The target is a DUF6508 domain-containing protein from Bacillota: MPYVNYGREAITFEKAVYKFVDEHPEYDMKNYGEILEKVGIEWGINSMESAIVDDLDARTVLALLIGAIRADRFCEGALLGFMKSGAIQRWLVRLKELDL

The starting design is a 91-residue minibinder: LNPQQIVFAMLLDLVARVIGPGGEARAARIVFEEANSDEVKAFKRSYIEARRRNPGGNKIIHALGLAVLDELIEAAKERDAEEAERRRHHH

Predicted starting complex, target first:
Amino acid sequence: MPYVNYGREAITFEKAVYKFVDEHPEYDMKNYGEILEKVGIEWGINSMESAIVDDLDARTVLALLIGAIRADRFCEGALLGFMKSGAIQRWLVRLKELDL
Amino acid sequence: LNPQQIVFAMLLDLVARVIGPGGEARAARIVFEEANSDEVKAFKRSYIEARRRNPGGNKIIHALGLAVLDELIEAAKERDAEEAERRRHHH
């Protein structure tokens, strides 16, 4: 495995998100970029890290998670960066708030 | 804890809150790798049962919680096996 920056936890998180997406095609995650664009979130690390999630629905927050995971294909370590900045954590908190 | 571990600990805290009283203490033992594989399996069963009784929460957090617990069970099994091998070596 040439990808040495990620431990078991990050790999498991990625797999869990992709499994959920595969099992729930109604979220339409192949279009995650368009979903983000509709709420004014540009594709890019800085834009996604600064995104205000207080009014976003579960589908849009899932698009942020997918976007962060797929960003690693273009910028090695991007997912770790989103974890370090606290962005992933804020998005998970928002998903929990949508529990109501 | 490194950033990936912080995300896992956070997901476990969300799971622990669903379980109710005692869940946080059990989750802490899991996060700090003090729980053996049977304890982590029991925690997962408690979560599944609690979710069945209180089906609030979106499906995404539930799926992530289960995936995290499955990985932590495998990690605990590895630690159990390492401990057993170490005891054989010294005893």
């Amino acid at each position: 495995m040439p990808y040495v920056n990620y431990g078991r936890e990050a790999i498991t998180f990625e797999k869990a998100v992709y499994k959920f997406v595969d099992e729930h095609p109604e979220y339409d995650m192949k279009n995650y970029g368009e979903i983000l664009e509709k709420v004014g979130i540009e594709w890019g690390i800085n834009s996604m890290e600064s995104a205000i999630v207080d009014d976003l629905d579960a589908r849009t927050v899932l698009a942020l998670l997918i976007g962060a995971i797929r960003a690693d294909r273009f910028c090695e370590g991007a997912l770790l960066g989103f974890m370090k900045s606290g962005a992933i954590q804020r998005w998970l908190v928002r998903l929990k708030e949508l529990d109501l | 804890l490194n950033p990936q571990q912080i995300v896992f600990a956070m997901l476990l805290d969300l799971v622990a809150r669903v379980i109710g009283p005692g869940g946080e203490a059990r989750a802490a033992r899991i996060v700090f790798e003090e729980a053996n594989s049977d304890e982590v399996k029991a925690f997962k069963r408690s979560y599944i049962e609690a979710r069945r009784r209180n089906p609030g929460g979106n499906k995404i957090i539930h799926a992530l919680g289960l995936a995290v617990l499955d990985e932590l069970i495998e990690a605990a099994k590895e630690r159990d096996a390492e401990e057993a091998e170490r005891r054989r070596h010294h005893h």

The site is mostly helical. The binder's helix 1 lies along target residues Glu9 to Phe13 and reaches a patch formed by Leu80, Met83, Ile88 and Leu92. The binder's helix 4 covers a neighboring stretch of the target that includes Ala16, Val17, Phe20, Leu62 and Leu95. Charged target residues, among them Arg8, Lys96 and Asp99, line the edges.

All structures and outcomes here are computed rather than measured, with each effect read from how the predicted interfaces of two designs compare. Each step edits the parent, meaning the best design so far, and the edited residue always belongs to the binder.

Step 1 makes the edit Ile61Asp in helix 4, where the isoleucine rests against target Leu95 and Lys96. The variant scores below the parent and is set aside. Asp61 gives up those contacts and sits against target Asp99. Trading nonpolar packing for a meeting of two negative charges probably explains the drop, which a new salt bridge from binder Asp13 to target Lys96 does not offset.

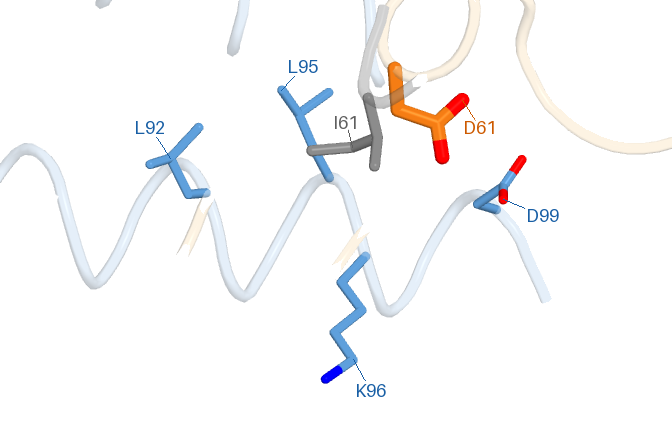
Ile61Asp, with the old side chain in gray, the new one in orange, and target Leu92, Leu95, Lys96 and Asp99 in blue. Here and below, any dashes link polar atoms that lie close in one sampled model; some don't hold up in repeat predictions, and the text doesn't count them.

Step 2 is Gly57Ala, at a loop glycine that only grazes target Asp99. The calculation disfavors it. Ala57 finds no consistent partner, and binder Phe8 loses touch with target Thr12. The contacts say little about why, though the loop may need a backbone shape that glycine adopts more easily.

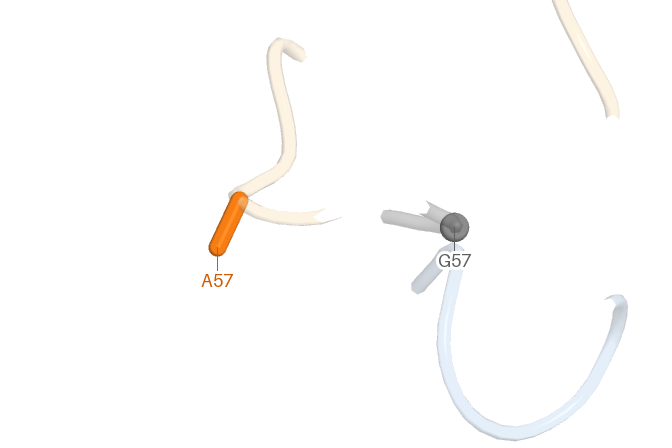
Gly57Ala, with the old binder laid onto the new pose and no target residue near enough to draw.

In step 3, Ala67Gly removes a helix 4 methyl group that lies on target Ala16. The ranking hardly moves, and the parent stays. Gly67 just brushes Ala16, while small gains and losses appear elsewhere. The methyl group seems to contribute little in this design.

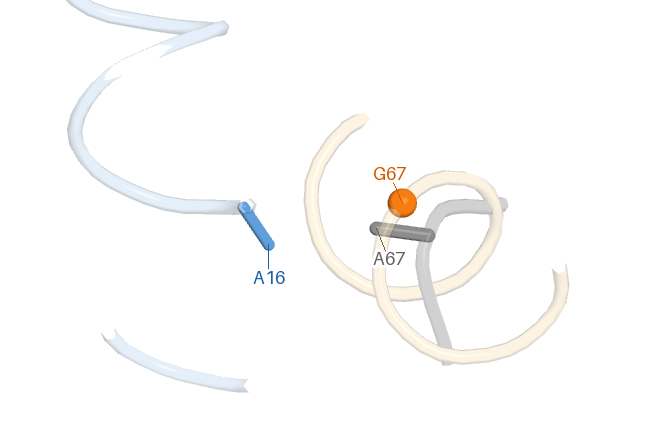
Ala67Gly beside target Ala16.

Step 4 combines Leu11Ile, Ala63Leu and Glu71Trp. In helix 1, Leu11 skims target Phe13. In helix 4, Ala63 touches target Phe20, and Glu71 lies against target Arg8 and Thr12, forming a salt bridge with the arginine. The modelled interface deteriorates, so the edits are dropped. Ile11 now meets target Leu92, Leu63 adds target Lys19, and Trp71 rests on target Arg8 and Glu9. The lost salt bridge and some lost helix 1 contacts could outweigh the added packing, but no single edit can be blamed.

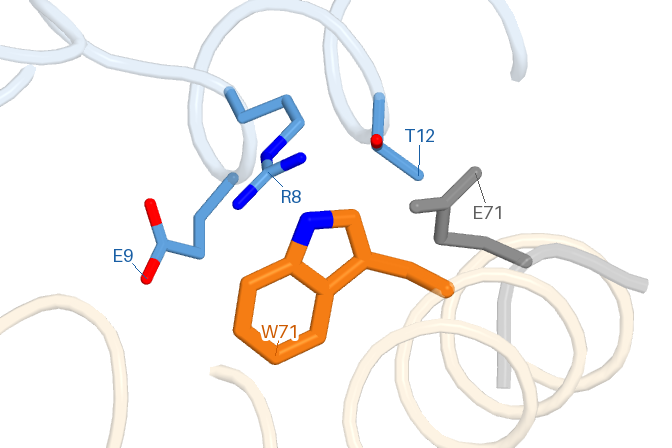
Glu71Trp with target Arg8, Glu9 and Thr12.

Step 5, Leu64Ala, shortens a helix 4 side chain that sits on target Ala16 and Val17. The variant is predicted to bind far worse, and the model can no longer place it on the target with confidence. Since this is the only edit, the leucine appears to be an anchor, filling nonpolar space that a methyl group cannot reach.

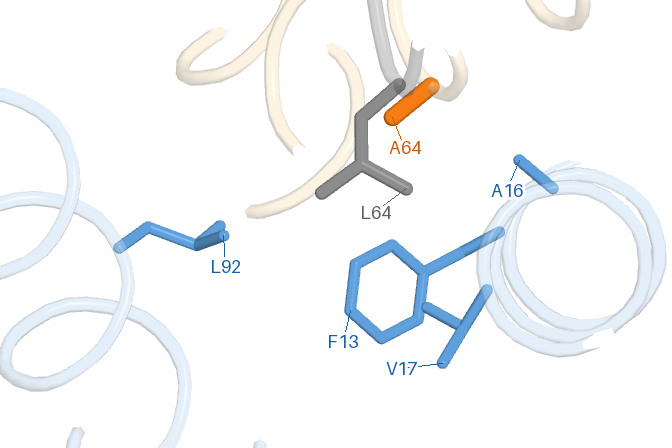
Leu64Ala with target Phe13, Ala16, Val17 and Leu92.

Step 6 introduces Leu14Pro in helix 1, replacing a leucine that leans on target Lys96. This design ranks higher and becomes the parent. Pro14 has no lasting contact with the target. Binder Phe8 picks up target Phe13, while binder Pro3 and Gln5 lose target Leu80 and Glu9, respectively. Proline usually strains a helix and may reseat this one a little, but the contacts do not account for the gain.

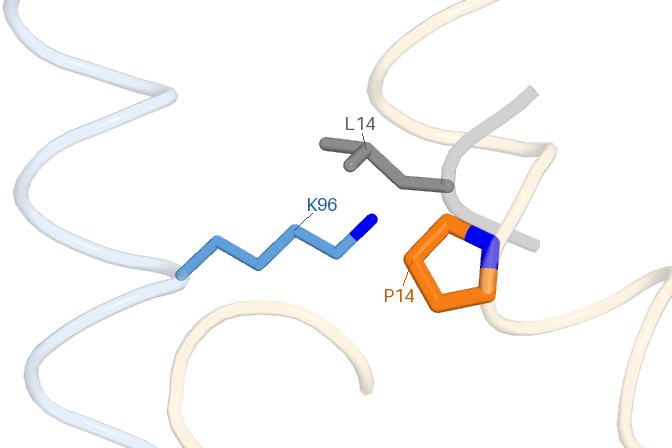
Leu14Pro near target Lys96.

Step 7 tries Leu64Phe, where the leucine in the current parent lies against target Phe20. The modelled interface improves by a large margin, and the edit is carried forward. Phe64 keeps Phe20 and also reaches target Val17, Leu62 and Leu95. The ring seems to fill a hydrophobic pocket between target helices that leucine fills only in part. That reading fits the alanine result too: among these three side chains, the larger the residue, the better the prediction.

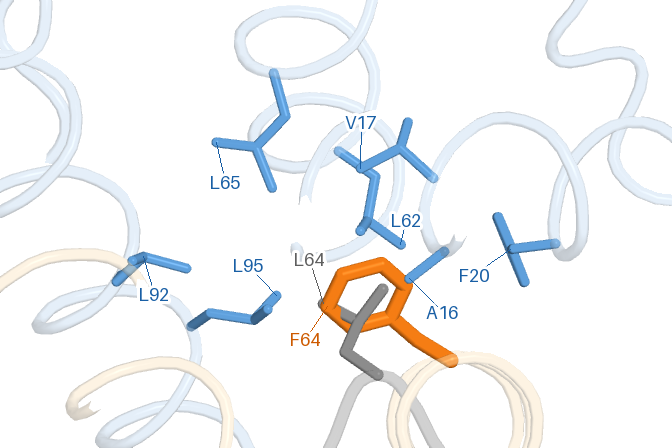
Leu64Phe among target Ala16, Val17, Phe20, Leu62, Leu65, Leu92 and Leu95.

Step 8 brings together Val31Pro, Arg51Lys and Ala63Asn. Val31, in helix 2, has no regular partner on the target. Arg51, in helix 3, forms a salt bridge with target Asp99, and Ala63 touches target Phe20 and His24. The combination ranks lower and is not kept. Pro31 stays clear of the target, Lys51 preserves the bridge, and Asn63 adds a hydrogen bond to target Tyr27. However, the pose shifts, binder Gln4 loses its hydrogen bond to the backbone of target Gly7, and binder Glu33 approaches the like charge of target Glu9. A proline distorting helix 2 is one possible cause, though it is not tested alone.

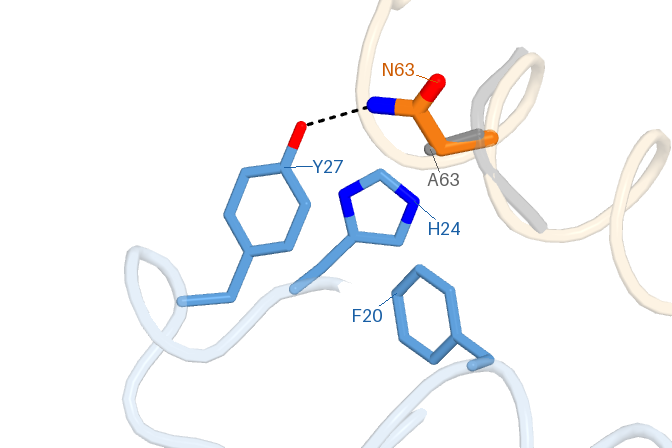
Ala63Asn with target Phe20, His24 and Tyr27.

Step 9 makes Lys59Tyr, Phe64Lys and Val68Ala, all in helix 4. Lys59 has only a glancing contact with target Tyr27, Phe64 occupies its pocket, and Val68 rests on target Ala16. The result scores far below the parent, with no dependable binding pose. Putting a charged lysine into the hydrophobic pocket is the likeliest cause, although the other edits may share in it.

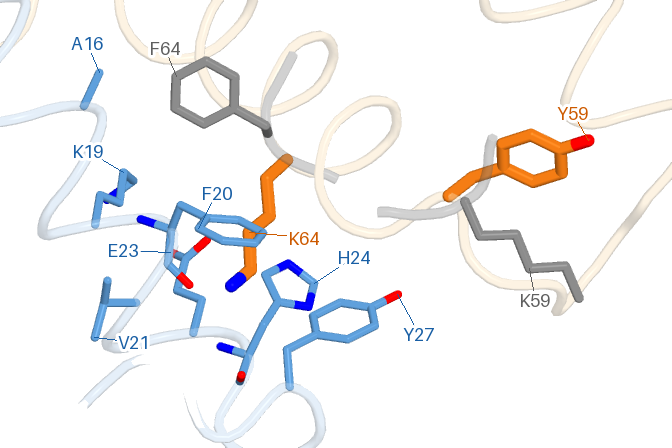
Phe64Lys and Lys59Tyr laid onto the earlier design's pose, with target residues including Ala16, Phe20, His24 and Tyr27.

In step 10 the edits are Ile6Gln, Ile60Glu and Phe64Val. Ile6, in helix 1, is just within reach of target Gln89. Ile60, in helix 4, nestles against target Phe20, Tyr27, Arg59 and Leu62, next to the pocket that holds Phe64. The calculation strongly disfavors this set and yields no reliable complex. Valine is probably too short for the pocket, and glutamate brings charge to a largely nonpolar surface, but their effects cannot be separated.

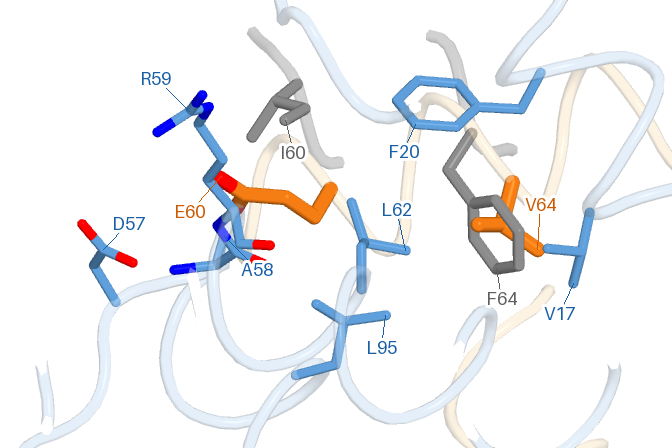
Ile60Glu and Phe64Val laid onto the earlier design's pose, with target residues including Val17, Phe20, Arg59, Leu62 and Leu95.

Step 11 is Arg51Leu, at the arginine that pairs with target Asp99. The variant ranks far lower, and the parent stands. Leu51 does not hold any contact with the target. The backbone of binder Asn58 and Lys59 now hydrogen-bonds to Asp99, but helix 1 loses contacts with target Tyr6, Leu92 and Lys96. The salt bridge therefore seems important, perhaps for seating the whole binder. Lysine keeps that bridge in step 8, but the accompanying edits hide whether it serves as well as arginine.

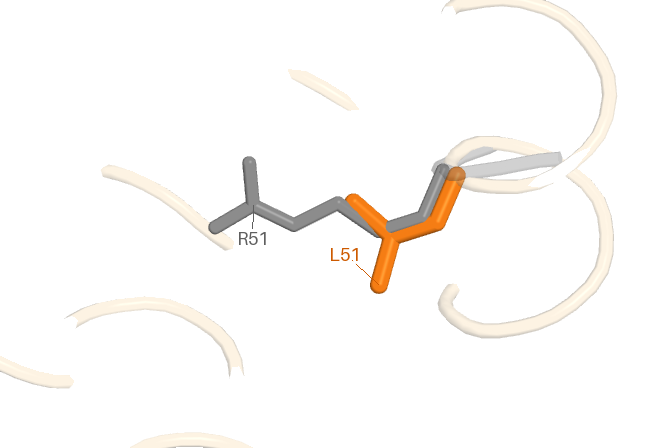
Arg51Leu, with the old binder laid onto the new pose and no target residue within drawing range.

Step 12 combines Pro3Glu, Pro14Met and Phe32Arg. Pro3, at the start of helix 1, touches target Met83 and Lys84. Pro14 by now rests on target Lys96, and Phe32, in helix 2, makes no steady contact. The design is predicted to bind better, and all three edits pass into the new parent. Glu3 adds target Leu80, Met14 lies on target Leu95, and Arg32 remains off the interface. Binder Asp13 forms a salt bridge with target Lys96, although binder Arg17 also brings its positive charge near that lysine. Methionine suits both a helix and a nonpolar neighbor, which may help, but the credit belongs to the set.

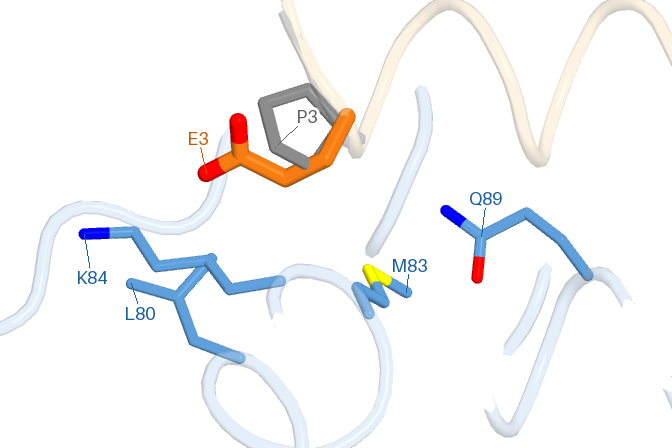
Pro3Glu with target Leu80, Met83, Lys84 and Gln89.

Step 13, Val68Ile, enlarges the side chain that sits on target Ala16. It scores level with the parent and is not adopted. Ile68 makes only light contact with Ala16, and binder Phe64 gains target Leu65. The extra carbon apparently finds nothing useful to fill.

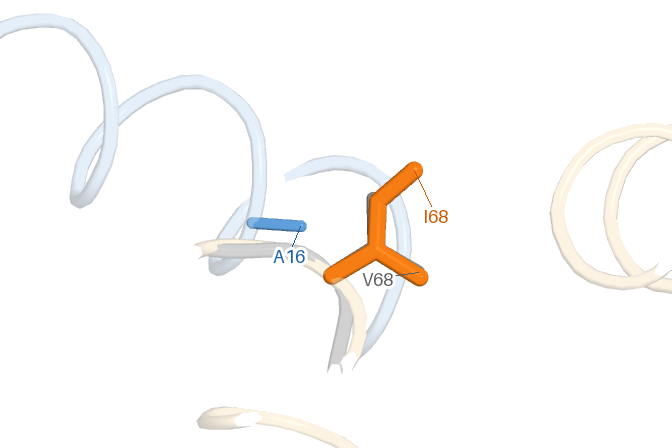
Val68Ile beside target Ala16.

Step 14 puts Val31Ser at a helix 2 position with no stable target contact. The calculation shows no real preference, so valine remains. The backbone of Ser31 makes a hydrogen bond to target Arg8, but such a bond at the exposed rim is probably worth little.

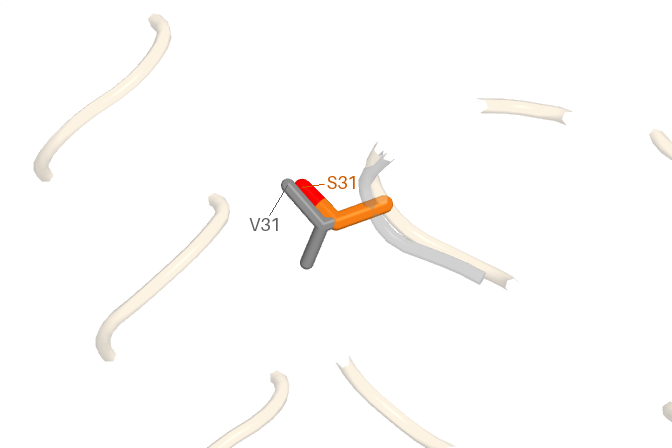
Val31Ser, with no target residue close enough to be shown.

Step 15 groups Phe8Pro, Glu33Ile and Val68Thr. Phe8, in helix 1, covers target Glu9 and Thr12. The loop residue Glu33 forms a salt bridge with target Arg8, and Val68 touches target Ala16. Predicted binding is far worse, and no convincing pose emerges. The edits remove an aromatic contact, put proline in an interface helix, eliminate a charge pair and make a nonpolar contact more polar. Any of these could contribute.

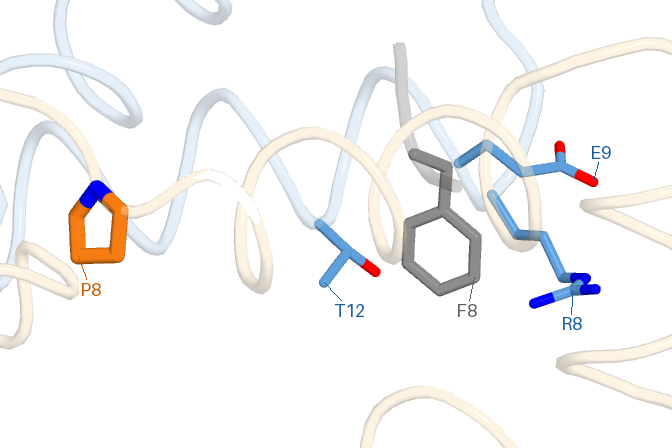
Phe8Pro laid onto the earlier design's pose, with target Arg8, Glu9 and Thr12.

Step 16 is Met10Gln, where the helix 1 methionine lies along target Gln89 and Leu92. The modelled interface is about as good as before, and the parent is retained. Gln10 keeps both contacts and adds a hydrogen bond to the backbone of Gln89. A polar side chain of similar length seems acceptable here, with the bond perhaps balancing the loss of hydrophobic character.

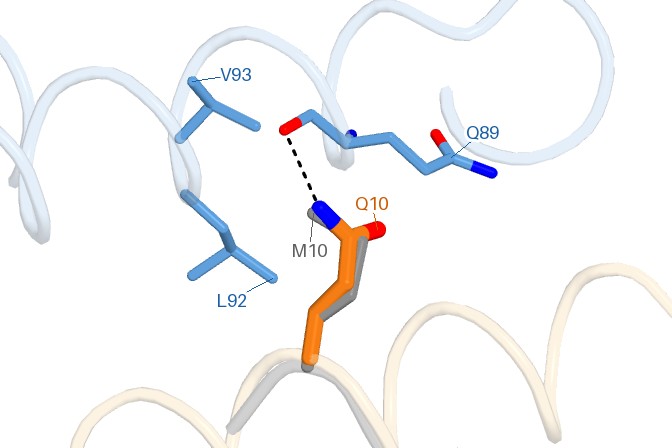
Met10Gln with target Gln89, Leu92 and Val93.

Step 17 makes Ala63Asn by itself, at the alanine touching target Phe20 and His24. The two designs rank about equally, so alanine stays. Asn63 keeps those neighbors and again hydrogen-bonds to target Tyr27, with no evident benefit. This suggests that the decline in step 8 owed more to the other edits, though the parent has since changed.

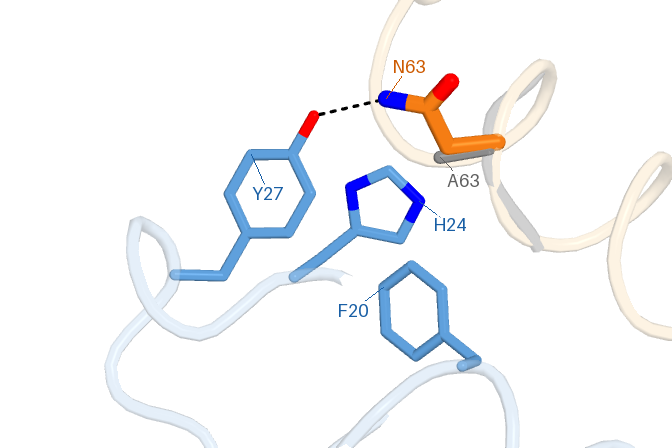
Ala63Asn with target Phe20, His24 and Tyr27.

Step 18 makes Gln4His in helix 1. The glutamine hydrogen-bonds to the backbone of target Asn5 and Gly7, and fits against target Tyr6, Ala10, Leu80 and Met83. Histidine scores below it and is discarded. His4 retains the packing but loses the hydrogen bonds, and binder Glu71 loses a salt bridge with target Lys19. The glutamine amide probably meets the target loop in a geometry that the stiffer ring cannot match.

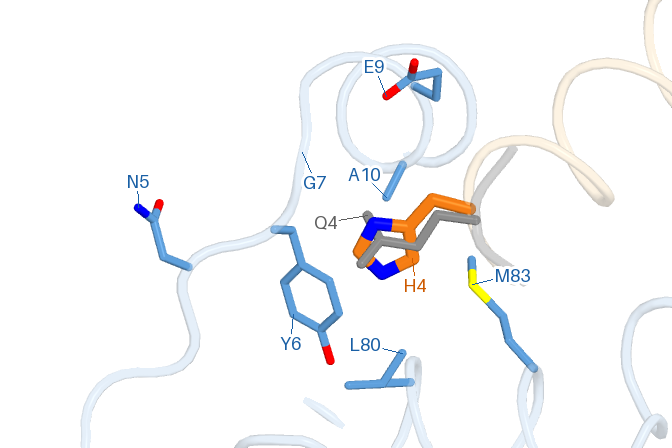
Gln4His with target Asn5, Tyr6, Gly7, Glu9, Ala10, Leu80 and Met83.

Step 19, Glu3Asp, shortens the side chain lying on target Leu80, Met83 and Lys84. The calculation treats the two as near equals, and glutamate is kept. Asp3 holds on to Met83 and Lys84 but no longer reaches Leu80, so that contact appears dispensable.

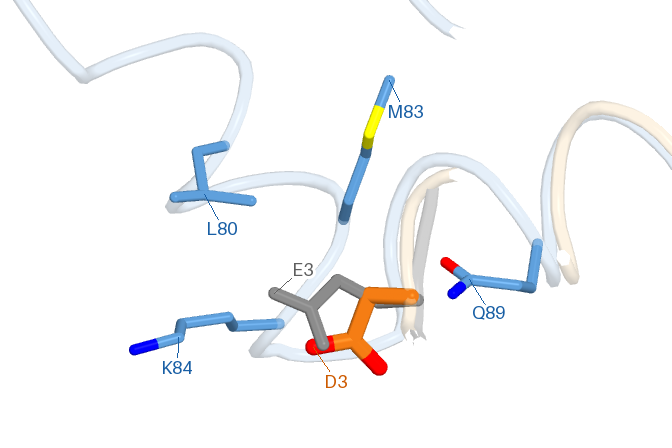
Glu3Asp with target Leu80, Met83, Lys84 and Gln89.

The best design overall is the one from step 12. It differs from the start by Pro3Glu, Leu14Met, Phe32Arg and Leu64Phe, ranks far higher, and has a confidently predicted interface.

Its sequence is: LNEQQIVFAMLLDMVARVIGPGGEARAARIVREEANSDEVKAFKRSYIEARRRNPGGNKIIHAFGLAVLDELIEAAKERDAEEAERRRHHH

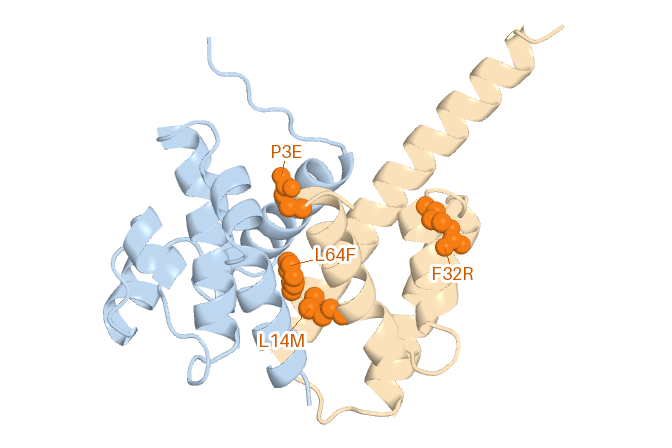
The whole final complex, with the target in pale blue, the binder in pale orange and the side chains that differ from the start as orange spheres.

Above all, the predictions favor a large hydrophobic side chain at binder position 64, in the pocket formed by target Val17, Phe20, Leu62 and Leu95. Phenylalanine is the best of those tried. Nonpolar residues at binder positions 60 and 61 flank it, with direct evidence only for 61. At the rim, the predictions favor arginine at binder position 51, facing target Asp99, and glutamine at position 4, bonding to the backbone of the target's Asn5 to Gly7 loop. Glycine is preferred to alanine at position 57.

Binder Val7, Phe8, Leu11 and Met14 provide helix 1 packing in the final model. Binder Asp13, Glu33 and Glu71 pair with target Lys96, Arg8 and Lys19, respectively. These contacts are reasonable to keep, though their individual worth is not established. Positions 3, 10, 31, 63, 67 and 68 each tolerate a modest substitution, and the extra hydrogen bonds at 10, 31 and 63 bring no predicted gain. The calculation argues against a small or charged residue in the central pocket, an acid at position 61 beside target Asp99, and edits that give up the polar contacts of binder Arg51 or Gln4.